Molecular recognition of a polymerase beta nucleotidyltransferase domain by a minibinder

The binder covered a mixed surface of helices, strands and loops, where hydrophobic patches lay among charged side chains. The target was a polymerase beta nucleotidyltransferase domain-containing protein from Gammaproteobacteria, and the binder had 70 residues.

Target sequence: MIDSIVSLAKVDDSIELVWLYGSRAQGTHHQESDFDLAVAFNDHSLSTFALRTRPECLAMEWAEHLNLPLDKVSIVDINHIPIALAFNVIEYGKLIYNNNPLLFYKEQNRINSMFEHQLIESKRSALYE

Starting binder sequence: VNYLEAFKKVIKGDESITEETLEEALDIYDDVRGAAAAADYDDYSDRRYEYKVIKKPFRKLLKKYLKKNQ

Predicted complex (target, then binder):
Amino acid sequence: MIDSIVSLAKVDDSIELVWLYGSRAQGTHHQESDFDLAVAFNDHSLSTFALRTRPECLAMEWAEHLNLPLDKVSIVDINHIPIALAFNVIEYGKLIYNNNPLLFYKEQNRINSMFEHQLIESKRSALYE
Amino acid sequence: VNYLEAFKKVIKGDESITEETLEEALDIYDDVRGAAAAADYDDYSDRRYEYKVIKKPFRKLLKKYLKKNQ
Repeated sequence: MIDSIVSLAKVDDSIELVWLYGSRAQGTHHQESDFDLAVAFNDHSLSTFALRTRPECLAMEWAEHLNLPLDKVSIVDINHIPIALAFNVIEYGKLIYNNNPLLFYKEQNRINSMFEHQLIESKRSALYE
Repeated sequence: VNYLEAFKKVIKGDESITEETLEEALDIYDDVRGAAAAADYDDYSDRRYEYKVIKKPFRKLLKKYLKKNQ
């Protein structure tokens, strides 16, 4: 199944990176667990509506190609999710497709920096109260 | 906020699916997904449950919209 997902990513020119995360990446899954995927796309010039719906449309398309129930594949855009989730993806997930090694490095640095900043701000807010 | 109740109000079961209706549903869907991701400490089961229940109806709505406007 993961090899089939990688094959789907390879034929889509809009996709640069794919991570597997969640229970399947951590080995705590069962046979009916969802496929939780995060994607780095290469085109950010789409309309806001198109950008927001792209991961969901891709998830439905991939579920169909893989002959899975409509809700079995979950795809998020790594650039449009809460930083806590993005951090979990890069820290505990597995990079299963890499078409852009420089982008992979940049995304790791961006997410680590943003997560560290969020932790610092949370500590400052707690002390200020 | 109860995301499931808010979502049900937006998708009122009519045949007129507009971009504005879908954008309202997207706002709720994005919010509940974020809340479920952040919920490990305070309201873990409620937010994850709401996300799970909303995902499939949301995808059906999006698919219906795209078919109608293609």

The binder's second helix ran past target Phe49, Arg52, Val76 and Leu85, while its third met target Glu56, Met60 and the loop bearing Leu70 and Asp71. All structures and outcomes were computed, not measured. Each variant carried substitutions in the template, the best binder up to that point.

1. With Leu26Ala, Asp30Ser and Phe58Ala, the binder was predicted to hold the target far less firmly. No reliable pose emerged. In the template, Leu26 had rested against target Phe49 and Arg52, and Asp30 had formed a salt bridge with that arginine. The smaller side chains probably gave up both packing and charge pairing.

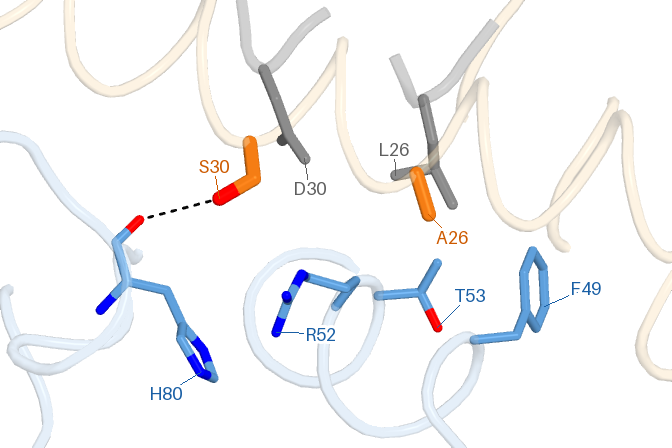
Leu26Ala and Asp30Ser near target Phe49 and Arg52, with old side chains gray, new ones orange and target residues blue. These views use one predicted model apiece and draw its polar contacts as dashes; the text follows the consensus of the predictions, so the two can differ.

2. When the binder underwent Tyr29Phe and Gly34Pro, its complex was predicted to form about as readily, and the template was kept. Phe29 still lay against target Glu56 but lacked the hydroxyl to hydrogen-bond with it, while Pro34 settled against target Pro82. Either the bond mattered little or the new packing offset its loss.

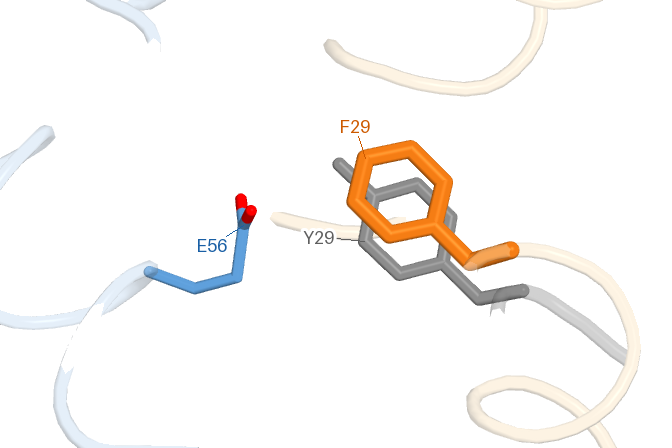
Tyr29Phe beside target Glu56.

3. Were Gly34Gln, Tyr65Lys and Leu66Phe adopted, the target was expected to be held more weakly. The variant could not be placed with confidence and was dropped. Tyr65 had leaned on target Phe49, for which a charged lysine was plausibly a poorer partner, although the other substitutions may have contributed.

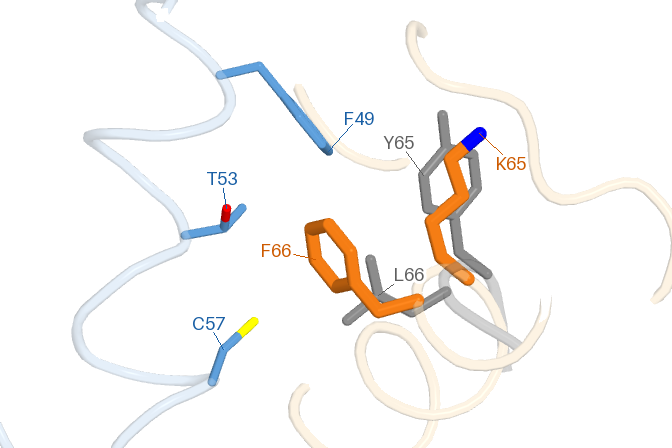
Leu66Phe and Tyr65Lys near target Phe49, Thr53 and Cys57.

4. With Lys56Leu and Arg59Lys, the modelled binder held the target more firmly and became the template. Leu56 reached target Leu70 as well as Asp71, a hydrophobic pairing that may explain the gain. Lys59 kept the salt bridge to target Glu56 and the hydrogen bond to the Val73 backbone, but lost arginine's contact with Met60 and its bond to the Leu70 backbone.

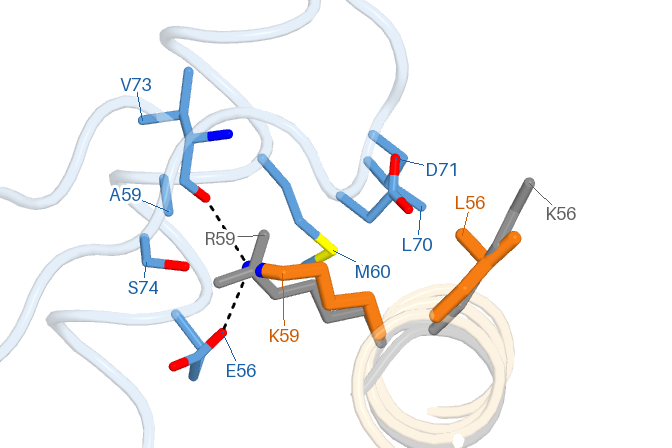
Arg59Lys and Lys56Leu near target Glu56, Leu70, Asp71 and Val73.

5. After Glu23Leu, Gly34Asp and Lys59Arg, the complex was predicted to form more readily, and all three were carried forward. Leu23 spanned target Phe49 and Arg52, where glutamate had met only the ring, and binder Asp34 lay against target Pro82. Arg59, with its branched guanidinium group, regained target Met60 and the Leu70 backbone. Elsewhere, binder Lys63 paired with target Glu64, while binder Arg33 lost its salt bridge to Glu56.

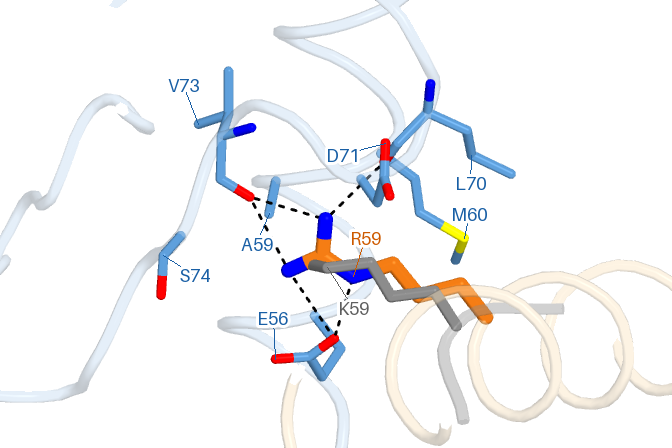
Lys59Arg among target Glu56, Met60, Leu70 and Val73.

6. Were Tyr29Gly, Ala37Glu and Lys52Gly adopted, the target was expected to be held about equally tightly, so the template stood. Glu37 touched target Leu85 as alanine had, and neither glycine made lasting contact. The loss of the whole Tyr29 side chain suggested that its hold on target Glu56 was dispensable.

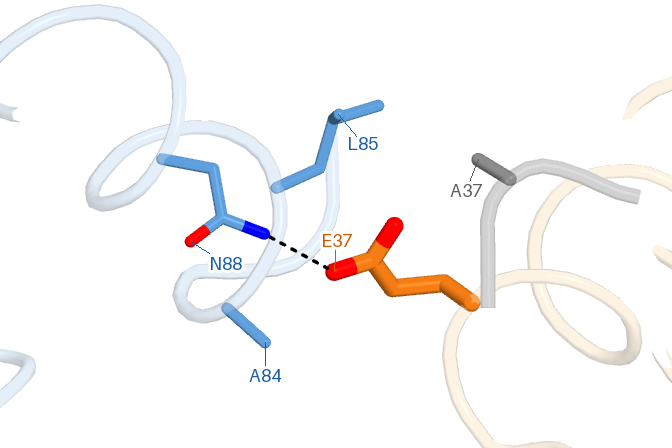
Ala37Glu near target Ala84, Leu85 and Asn88.

7. With Leu26Phe, Arg33Gly and Phe58Met, the computed grip was weaker, and the variant was set aside. Phe26 extended from target Arg52 to Thr53 and Glu56, but Gly33 gave up arginine's packing on Val76, and binder Ala37 left target Leu85. The larger ring apparently could not offset these losses, or itself fitted poorly.

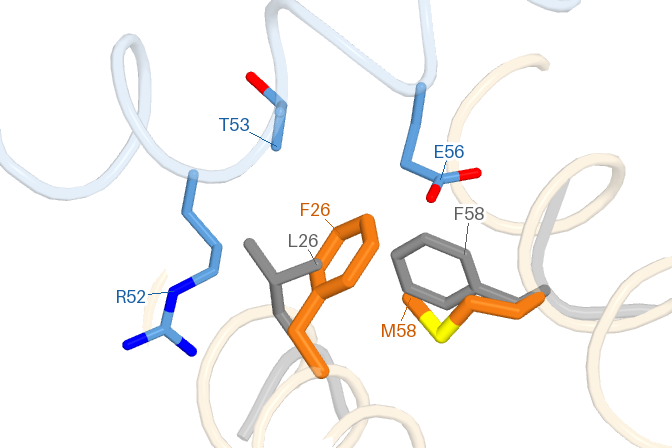
Leu26Phe and Phe58Met near target Arg52, Thr53 and Glu56.

8. When the binder underwent Asp30Gly, Arg33Asn, Arg59His and Tyr65Phe, its complex was predicted to form far less readily, and none was kept. The pose shifted. Gly30 could not pair with target Arg52, and Asn33 only grazed Val76. His59, shorter than arginine and largely uncharged, made a hydrogen bond to target Glu56 in place of the salt bridge and lost the bonds to the Leu70 and Val73 backbone. Phe65 still met target Phe49, so the polar losses seemed the likelier cause.

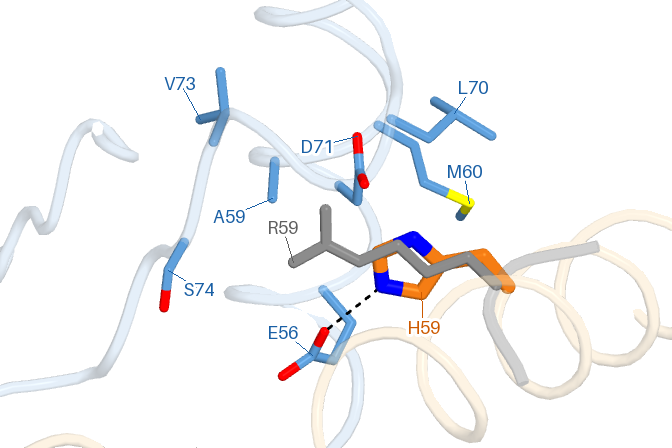
Arg59His near target Glu56, Met60, Leu70 and Val73.

9. Were Asp27Glu, Asp30Glu and Arg33Trp adopted, the target was expected to be held more weakly, so the template remained. Glu30 preserved the salt bridge to target Arg52 but Glu27 did not, hinting that length mattered as well as charge. Trp33 spread over target Val76, Ile81, Pro82 and Leu85, yet binder Ala37 lost Leu85 and binder Leu23 lost Arg52.

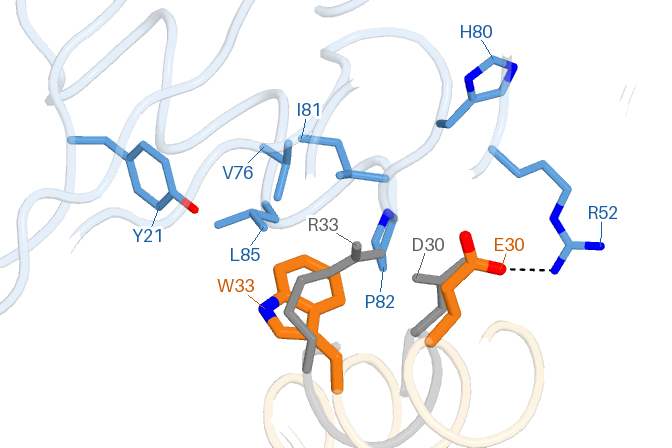
Arg33Trp and Asp30Glu near target Arg52, Val76, Ile81, Pro82 and Leu85.

10. With Asp27Ala, Arg59Lys and Leu62Lys, the binder was predicted to hold the target far less firmly. It found no dependable pose and was discarded. Lys59 had been tolerated in variant 4, which pointed toward the other substitutions. Ala27 removed a partner for target Arg52, and Lys62 put a charge where leucine had lain against target Thr53 and Met60.

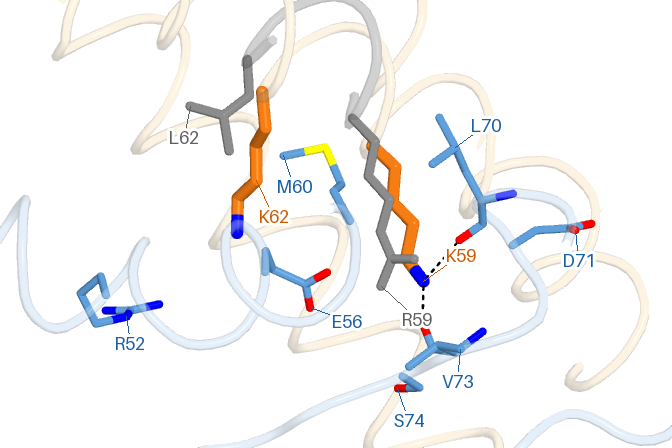
Arg59Lys and Leu62Lys near target Glu56, Met60 and Leu70.

11. After Arg33Val, Lys55Asn and Tyr65Val, the complex was predicted to form far less readily, and the template was retained. The pose was uncertain. Lys55 had paired with target Asp34 and bonded to the Asp71 backbone, a role for which asparagine lacked the charge and probably the reach. The valines also shortened side chains that had met target Val76 and Phe49.

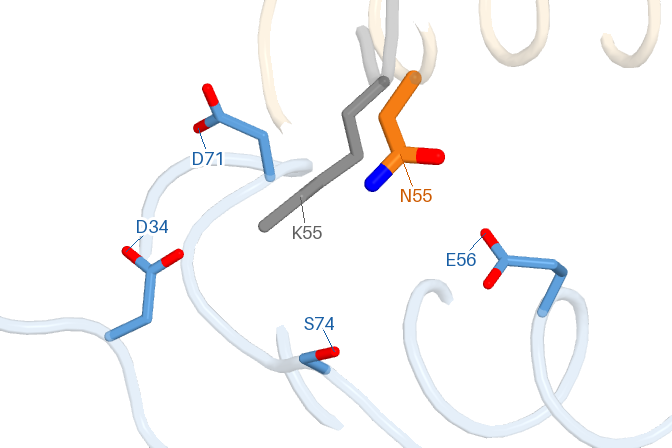
Lys55Asn near target Asp34 and Asp71, with the variant laid onto the template's pose.

12. Were Leu26Glu, Asp34Asn and Leu66His adopted, the target was expected to be held more weakly, and they were not kept. Glu26 added a salt bridge to target Arg52, Asn34 stayed on Pro82, and His66 met Cys57. These contacts did not explain the decline, though partly burying polar groups in place of leucines may have been costly.

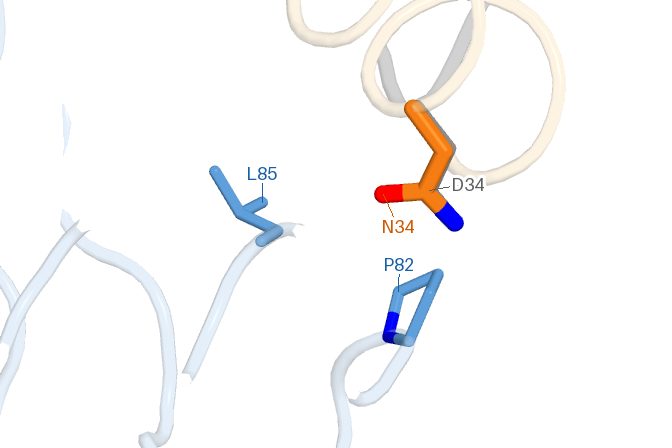
Asp34Asn near target Pro82 and Leu85.

13. With Leu23Glu and Arg33Val, the modelled binder held the target far less firmly and was rejected. Glu23 kept target Phe49 but lost Arg52, Val33 fell short of Val76, and binder Lys63 parted from target Glu64. Packing was thus thinned at two separate places along the second helix, either of which could have mattered.

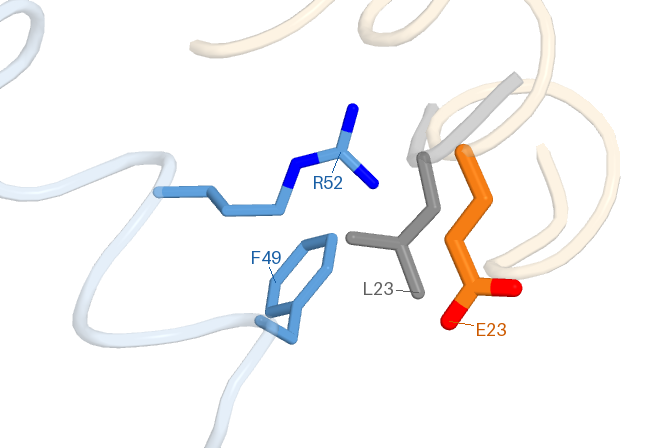
Leu23Glu beside target Phe49 and Arg52.

14. When the binder underwent Thr21Val, Ala38Leu, Lys52Gln and Lys63Arg, its complex was predicted to form more readily, giving a new template. Leu38 reached target Ala84 and Leu85, a hydrophobic patch that alanine had missed, and Gln52 hydrogen-bonded to target Asp34. Arg63 kept the salt bridge to Glu64 while lying along Met60 and Leu70. Val21 stayed clear of the target, and the gain could not be assigned to any one substitution.

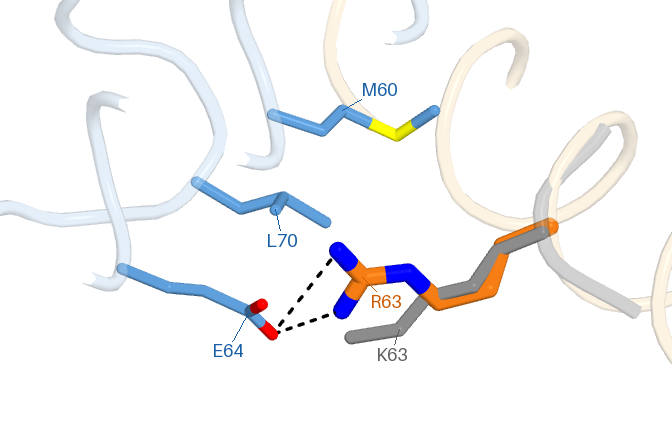
Lys63Arg among target Met60, Glu64 and Leu70.

15. Were Leu26Ile, Leu38Val and Arg59Gln adopted, the target was expected to be held far more weakly, so the template stood. Ile26 and Val38 retained their partners. Neutral Gln59 still hydrogen-bonded to target Glu56, but lost the salt bridge and the bond to the Val73 backbone. As with histidine, the missing positive charge was a plausible cause.

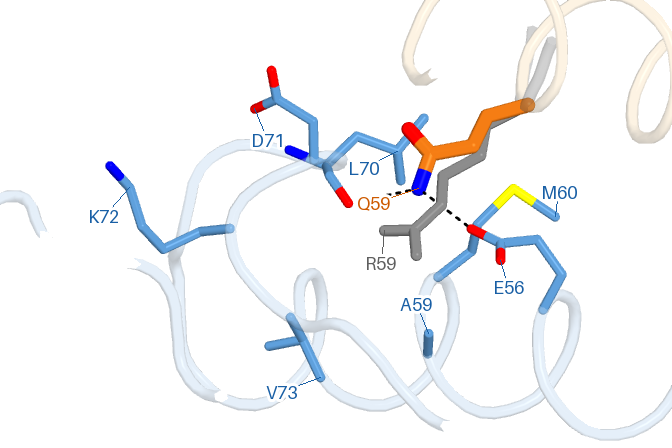
Arg59Gln near target Glu56, Met60, Leu70 and Val73.

16. With Leu23Asp, Arg33Val and Asp34Tyr, the computed grip was far weaker, and the variant was abandoned. Asp23 gained a salt bridge to target Arg52 but left Phe49, and Val33 scarcely reached Val76. Tyr34 bonded to the target His80 backbone and met Ile81 and Pro82, losing Leu85. The new polar links apparently did not replace the lost packing.

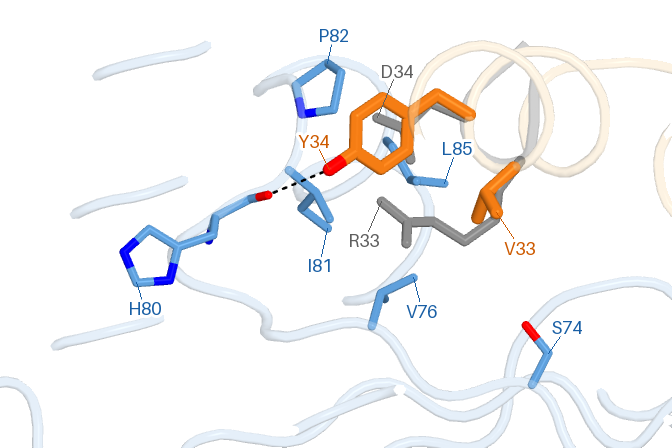
Asp34Tyr and Arg33Val near target Val76, His80, Ile81 and Pro82.

17. After Tyr29Leu, Ser45Pro and Asp46Glu, the complex was predicted to form more readily, and all three were retained. Leu29 only brushed target Glu56, and neither Pro45 nor Glu46 made steady contact. However, binder Leu26, Phe58 and Leu62 newly met target Thr53, Glu56 and Cys57, respectively, while some outlying contacts lapsed. The benefit was probably indirect, perhaps a closer seating of the helices.

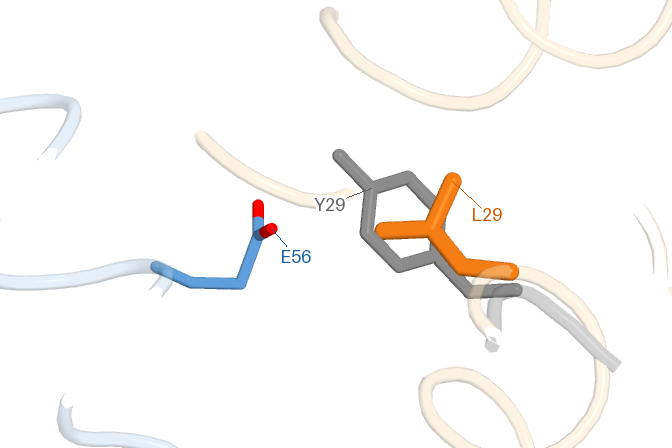
Tyr29Leu beside target Glu56.

Variant 17 was the best design overall, predicted to bind far better than the start and with a confidently modelled interface.

Final binder sequence: VNYLEAFKKVIKGDESITEEVLLEALDILDDVRDAAALADYDDYPERRYEYQVIKLPFRKLLRKYLKKNQ

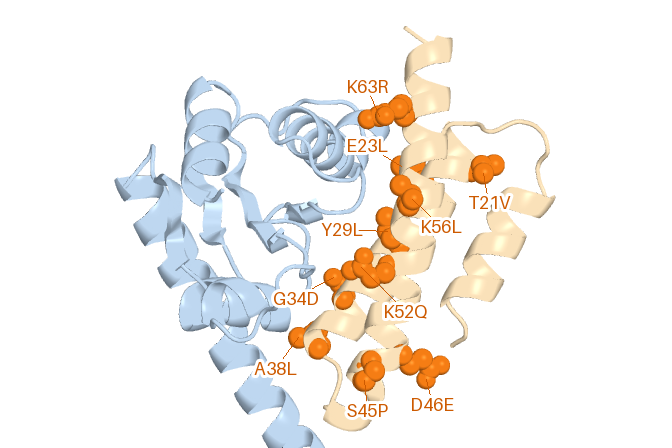
The final complex, with the target pale blue, the binder pale orange and side chains that differ from the start as orange spheres.

The predictions favored a binder that combined hydrophobic cover with well-placed charges. Binder Leu23, Leu26 and Tyr65 covered the region around target Phe49, while leucines at 38, 56 and 62 met the patches at target Leu85, Leu70 and Met60. Short acidic side chains at binder positions 27 and 30 paired with target Arg52. Long basic ones at 55, 59 and 63 answered target Asp34, Glu56 and Glu64, with Arg59 also bonding to the target backbone. Position 29 needed no hydrogen bond.

Although substitutions always came in groups, the predictions consistently disfavored variants that neutralized position 59, replaced Arg33 over target Val76, disturbed the aspartates at 27 and 30, or exchanged interface leucines for charged residues.